A binder at this site on the HTH HARE-type domain-containing protein from Verrucomicrobiota had to meet several kinds of chemistry at once. The mostly helical surface mixed valines, leucine and tyrosines with polar asparagines and charges of both signs, and covering nonpolar patches can deprive their polar neighbours of water.

Target sequence: MKLTDVNKYVALREALANEKTALEARLAAINAALEGKAPAVAAKPGPKPGVRRRGKRAKNEMSMKEAVVKALAAKPLSRTELLQAVLKLGYKFTAKNPLNSLSTLLYSDKSIKNTDGKFAVGK

Starting minibinder, 63 residues: PSRRARRLFRLFMRLPRKVRRTGDERLDIRADVYMNYFFWLVDEGEDAEIIDQLIAIVESLLQ

Computed backbone of the complex, before any changes:
């Protein structure tokens, strides 16, 4: 994958974020206009849609590294395969980008080796 | 990973703090996408020229 392709993808992601913001503003304006005909009761607005806030997530039974080591016990896995295996073990990511969070661990932890795109516990 | 890759990784680790401090959604998108590309590049085989270009991009984002 070339950097120029990545730069185009970034521009598209930014354009989509701009469009999403504009559509949300229009939706909010439409909803306010529709609700402006009804007497307002002092009801608190609920959480924003799409945030799906449940307060804090459940506590993990094991650390991310413990889950990674367990997931790699059988065979070397690619970065994406490892993410799926860690999720299957029940690990709950709190970061908005679980793959980048996992990758940060994989890159910074010396006990985890990468051979041709497959990760393993080793030396 | 190479010395270049380790330098770039350290630069990337500074971006989440700046995103949180500024609330800049555009910076958040750039950090997310470029970081994912960096990790993919390290997996598939580093390219020094691409790593140098990413360093320049991330340094610009940190200013």
């Amino acid at each position: 994958m070339k950097l120029t392709d990545v730069n185009k993808y970034v521009a598209l992601r930014e354009a989509l974020a701009n469009e999403k913001t504009a559509l949300e503003a229009r939706l909010a304006a439409i909803n306010a206009a529709l609700e402006g005909k009804a007497p307002a009761v002092a009801a608190k607005p609920g959480p924003k849609p799409g945030v799906r806030r449940r307060g804090k997530r459940a506590k993990n039974e094991m650390s991310m590294k413990e889950a990674v080591v367990k997931a790699l016990a059988a065979k070397p896995l690619s970065r994406t395969e490892l993410l799926q295996a860690v999720l299957k073990l029940g690990y709950k990511f709190t970061a908005k980008n679980p793959l980048n969070s996992l990758s940060t661990l994989l890159y910074s932890d010396k006990s985890i080796k990468n051979t041709d795109g497959k990760f393993a516990v080793g030396k | 990973p190479s010395r270049r890759a380790r330098r770039l990784f350290r630069l990337f680790m500074r971006l989440p703090r700046k995103v949180r401090r500024t609330g800049d959604e555009r910076l958040d998108i750039r950090a997310d996408v470029y970081m994912n590309y960096f990790f993919w590049l390290v997996d598939e085989g580093e390219d020094a020229e691409i790593i140098d270009q990413l360093i320049a991009i991330v340094e610009s984002l940190l200013q």

All structures and binding outcomes here came from computation, and none from measurement. The binder's second helix supplied most of the starting interface, while its first lay against target T104, Y107 and S108 and its third reached target L3.

The first variant was N36S, in the binder's second helix, where the asparagine only grazed target R79, L99 and N100. It ranked higher and became the baseline. The serine formed hydrogen bonds with target N97 and N100, probably because its shorter side chain put a polar group where those amides could use it.

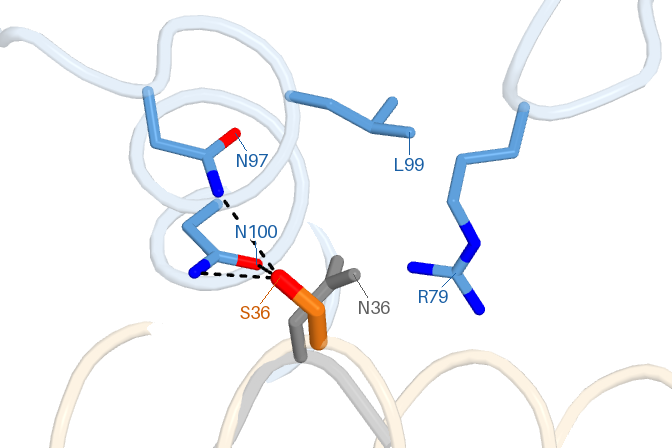
N36S beside target R79, N97, L99 and N100, with the old side chain gray, the new one orange and target residues blue. Only one of the repeated predictions is pictured each time, with dashes for its possible hydrogen bonds; a bond that most other predictions lack is treated as absent in the text.

R30K/M35L/L54F changed three binder positions. In the second helix, R30 had a salt bridge with target E14 and M35 lay against target N100; in the third, L54 skimmed target L3. The result was a predicted loss. K30 and L35 kept those contacts, and F54 settled against target L3 while binder I57 lost its contact there. The phenylalanine may have displaced a useful neighbour, but no single swap could be blamed.

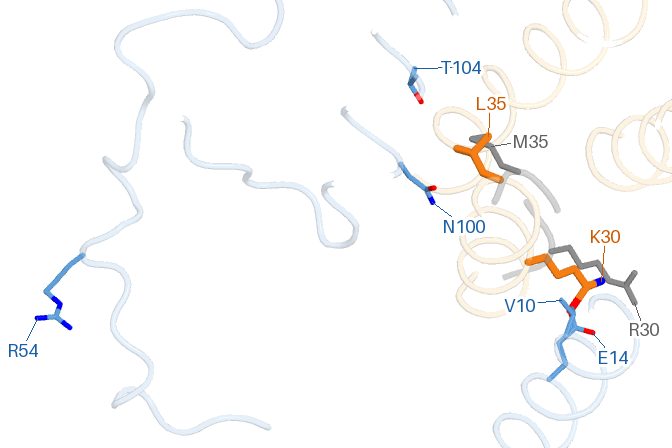
R30K and M35L with target V10, E14, R54, N100 and T104.

W40Y replaced a second-helix tryptophan that rested on target M1. The ranking was essentially unchanged, and the baseline stayed. Tyrosine met the same methionine, suggesting that either aromatic ring could serve here.

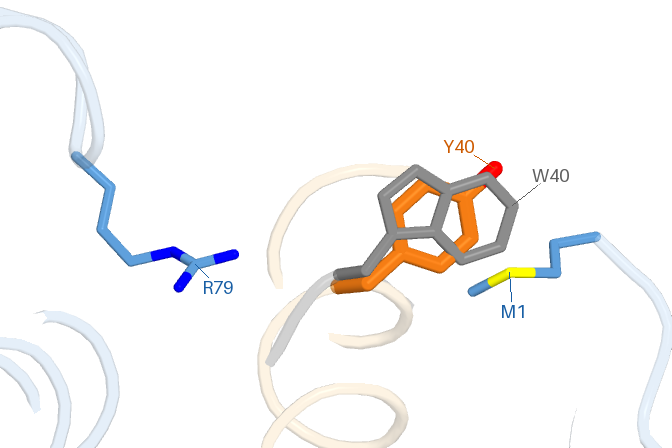
W40Y near target M1 and R79.

S36Y exchanged the binder serine that hydrogen-bonded to target N97 and N100. By the model, this variant was less likely to bind. The tyrosine reached target L99 but made neither bond. Elsewhere, binder F39 lost contact with target N100, and binder D43 gained a hydrogen bond to target N114. A large ring seemed a poor trade for a small, well-placed hydroxyl.

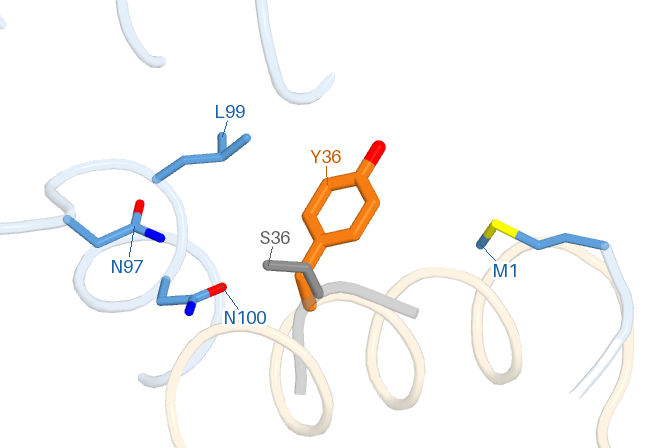
S36Y with target M1, N97, L99 and N100.

D32E/W40Y/Q53E combined swaps in the binder's second and third helices. D32 had a salt bridge with target R13 and hydrogen bonds to target N97 and N100, while W40 touched target M1 and Q53 touched target L3. This was a predicted gain, and all three swaps entered the baseline.

E32 bridged both target R13 and K96, keeping the bond to N97 and its backbone bond to N100, though not the side-chain one. Y40 only brushed target M1 and R79, and E53 stayed on target L3. At target Y107, binder D43 gained a hydrogen bond as binder P1 and F38 drew away. Glutamate's longer reach toward a second positive charge was a plausible cause, although the swap was not tested alone.

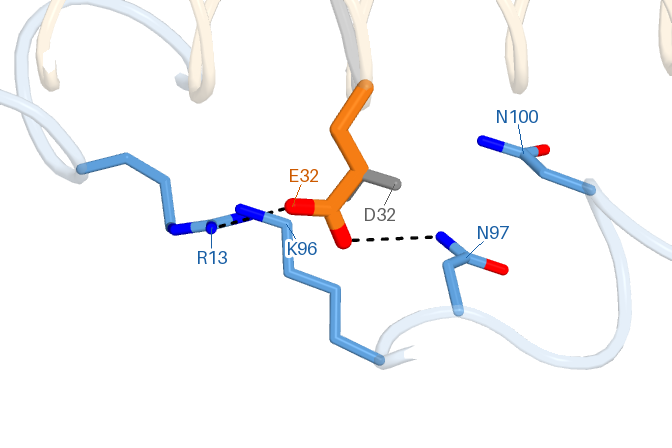
D32E among target R13, K96, N97 and N100.

M35W put tryptophan in place of the binder methionine lying against target N100. It ranked far lower. The model found no reliable arrangement for the complex, so no contacts could explain the result. The rigid double ring may have been too bulky for a space that suited a flexible chain.

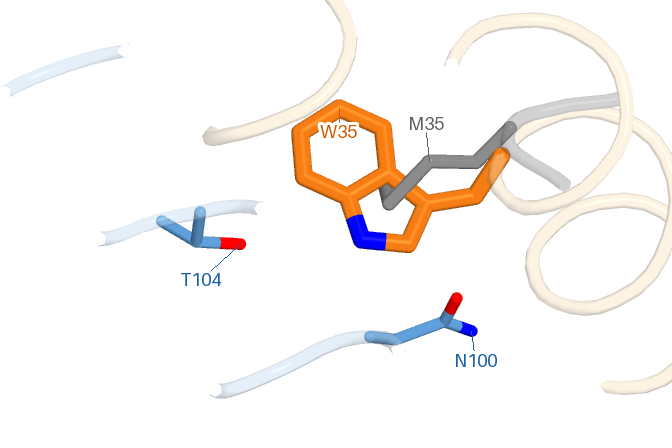
M35W beside target N100 and T104.

P1M altered the loop at the binder's amino terminus, where proline now made only glancing contact with target Y107. The model rated it more likely to bind, and it was carried forward. The methionine lay against that tyrosine, and binder R6 gained a hydrogen bond to the tyrosine's backbone, while binder D43 lost its bond to the same residue. A longer, flexible nonpolar chain probably covered the ring better than proline could.

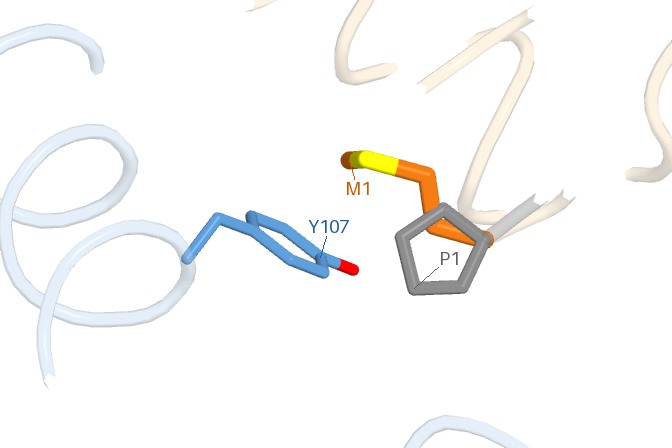
Binder swap P1M next to target Y107.

V33Y replaced a second-helix valine that nestled against target Y9 and V10. A large predicted loss followed. The tyrosine kept both contacts and also touched and hydrogen-bonded to target R13, while binder Y34 and Y37 picked up target L3 and K2, respectively. However, binder E32 lost its salt bridge with R13. The ring probably intruded on that charge pair, at a cost the added contacts did not repay.

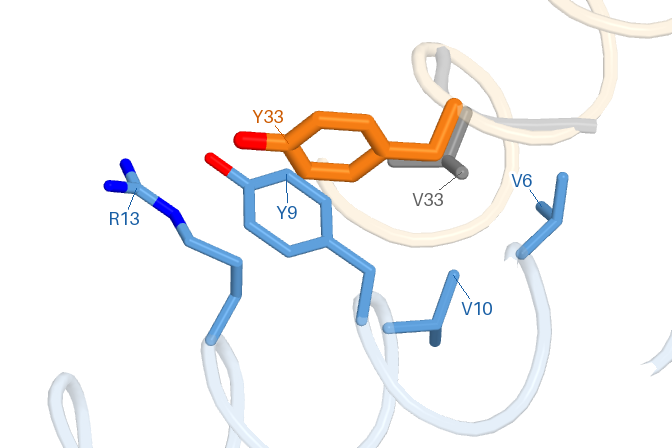
V33Y with target V6, Y9, V10 and R13.

F39Y added a hydroxyl to a second-helix ring that sat against target S103 and Y107. This variant ranked lower. Y39 retained those partners, reached target N100 and hydrogen-bonded to both the backbone and side chain of target T104. The contacts alone did not explain the drop; removing water from the hydroxyl may have cost more than its bonds returned.

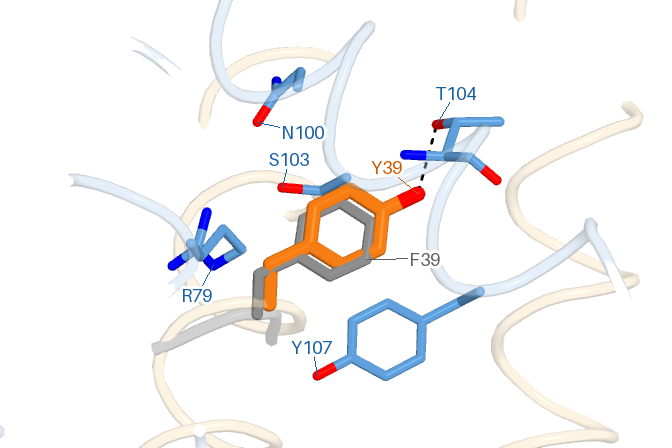
F39Y among target R79, N100, S103, T104 and Y107.

R26K/M35Y/V42E ran along the binder's second helix, where R26 touched target E14, M35 target N100 and V42 target Y107. The combination was less likely to bind, by the model. K26 stayed on E14, and Y35 stayed on N100 while adding a hydrogen bond to target T104. Binder Y34 also gained target L3, but E42 scarcely reached Y107. Trading nonpolar cover of that ring for a charge was one possible cause, inseparable here from the other swaps.

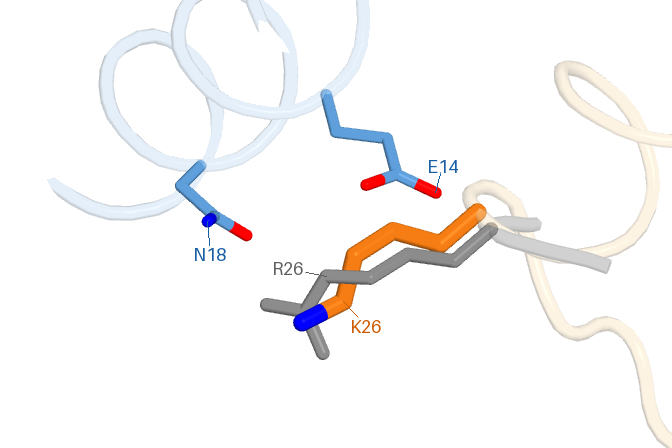
R26K near target E14 and N18.

F9N changed a first-helix phenylalanine that lay across target T104 and Y107. The predicted loss was large. The asparagine hydrogen-bonded to the backbone of T104 but gave up the ring's packing. Binder M13 also left T104 as binder F39 moved onto it, and binder E32 lost its hold on target N97. The ring probably both covered this patch and helped seat the rest of the binder.

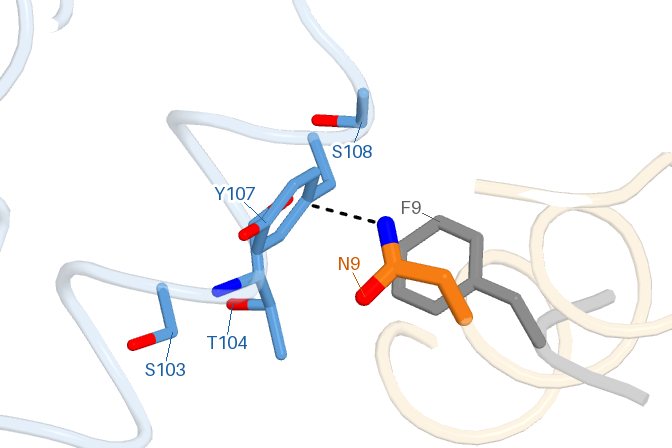
F9N with target S103, T104, Y107 and S108.

E32S shortened the binder glutamate that paired with target R13 and K96 and hydrogen-bonded to target N97. It ranked below the baseline. Only the backbone hydrogen bond to target N100 survived at this position. As a lone swap, it supported the idea that an acidic side chain long enough to reach these partners was useful.

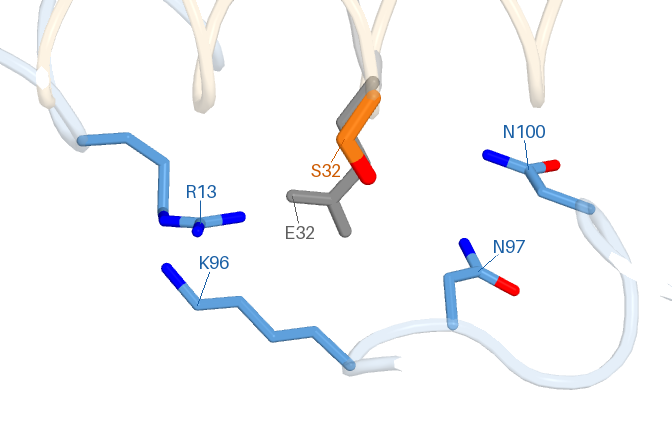
E32S beside target R13, K96, N97 and N100.

E32K/Y37I/D43S changed that same glutamate and two other second-helix residues. Binder Y37 had lain against target M1, L3 and V6, with hydrogen bonds to the backbone of the first two, and binder D43 had a salt bridge with target R79. The model judged the variant far less likely to bind and could not place it with confidence. Lysine near target R13 and K96 would be expected to repel them, and the other swaps removed bonding groups, but their separate effects were unknown.

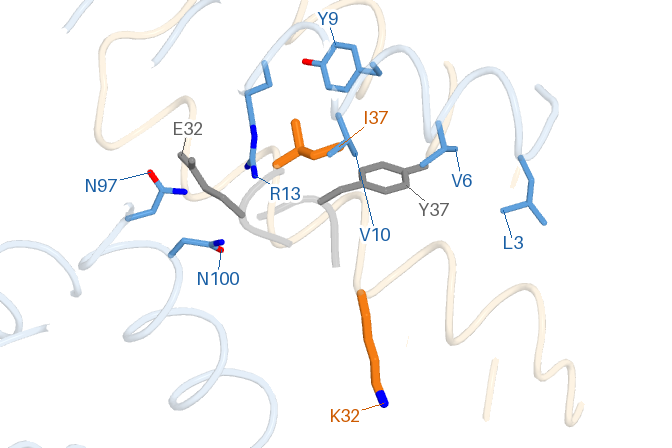
Y37I and E32K with target L3, V6, Y9, V10, R13, N97 and N100.

F39W enlarged the binder ring resting on target S103 and Y107. It brought a large predicted loss. Tryptophan kept both contacts and added target N100, while binder R6 lost its hydrogen bond to the backbone of target Y107. Together with F39Y, this suggested a space that fitted phenylalanine and had little tolerance for extra bulk or polarity.

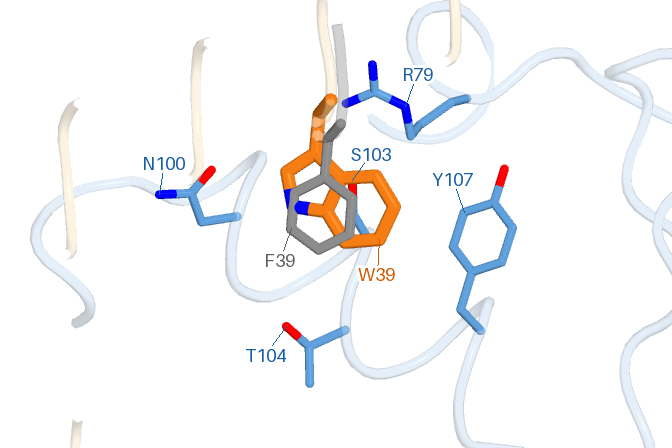
F39W among target R79, N100, S103, T104 and Y107.

R30F/E32L/Y37R replaced binder R30, which touched target V10 and paired with target E14, along with E32 at target R13 and K96 and Y37 at the target's amino terminus. It ranked far lower, and no dependable structure of the complex emerged. The swaps removed the binder's side of those salt bridges and put a charge beside nonpolar target L3 and V6, any of which might have contributed.

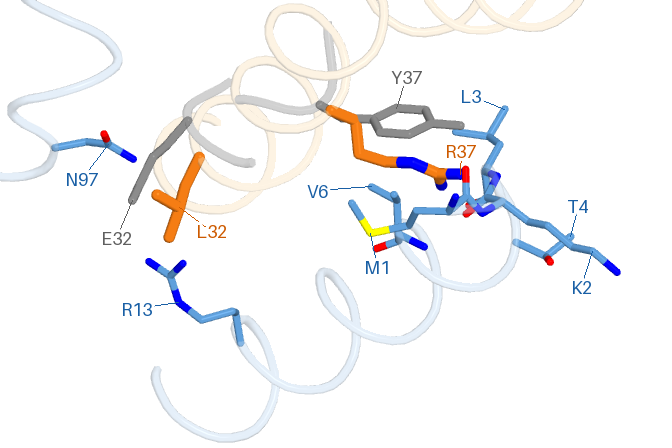
E32L and Y37R, laid onto the earlier design's pose, near target M1, L3, V6, R13 and N97.

R30A/S36D/Y37R altered the binder arginine paired with target E14, the serine bonded to target N97 and N100, and the tyrosine against target M1, L3 and V6. The outcome was a large predicted loss, with the binder's placement too uncertain for contacts to be read. Every variant that replaced Y37 had fared this way, which hinted at its importance, but each had also removed at least one salt-bridging residue.

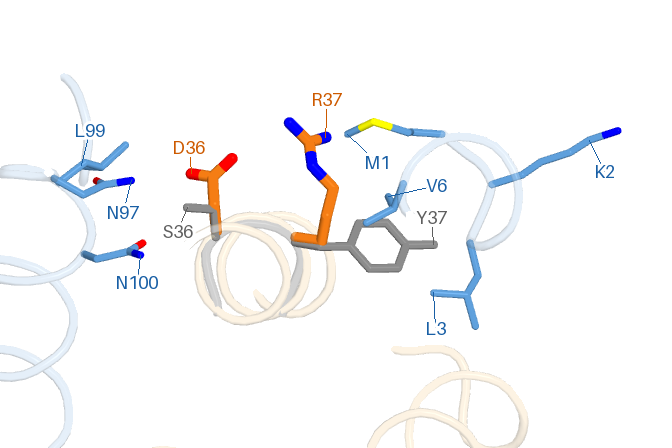
Y37R and S36D, laid onto the earlier design's pose, near target M1, L3, V6, N97, L99 and N100.

The best design overall was P1M/D32E/N36S/W40Y/Q53E, which ranked far higher than the start and had a confidently predicted interface.

Final sequence: MSRRARRLFRLFMRLPRKVRRTGDERLDIRAEVYMSYFFYLVDEGEDAEIIDELIAIVESLLQ

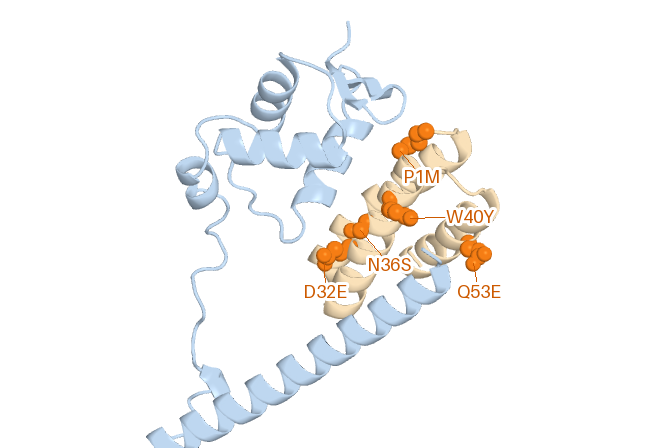
The whole final complex, with the target pale blue, the binder pale orange and side chains that differ from the start as orange spheres.

The predictions favored a binder whose second helix matched each patch of the target in turn. At the polar patch, that meant glutamate at binder position 32 to reach target R13 and K96, and a small serine at 36 for target N97 and N100. Around target T104 and Y107, they favored nonpolar cover from phenylalanines at binder positions 9 and 39 and methionine at 1. A compact valine at 33 suited target Y9 and V10, and a flexible methionine at 35 suited target N100. Binder Y37 at the target's amino terminus, V42 on target Y107, and the salt bridges from binder R30 and D43 to target E14 and R79 also appeared worth keeping, though only combined swaps tested them. Position 40 accepted either tryptophan or tyrosine.

The predictions disfavored larger rings at binder positions 33, 35, 36 and 39, a small polar residue at 9, and removal of the acid at 32. Extra hydrogen bonds were no assurance of a predicted gain, especially when they came at the expense of existing packing or a charge pair.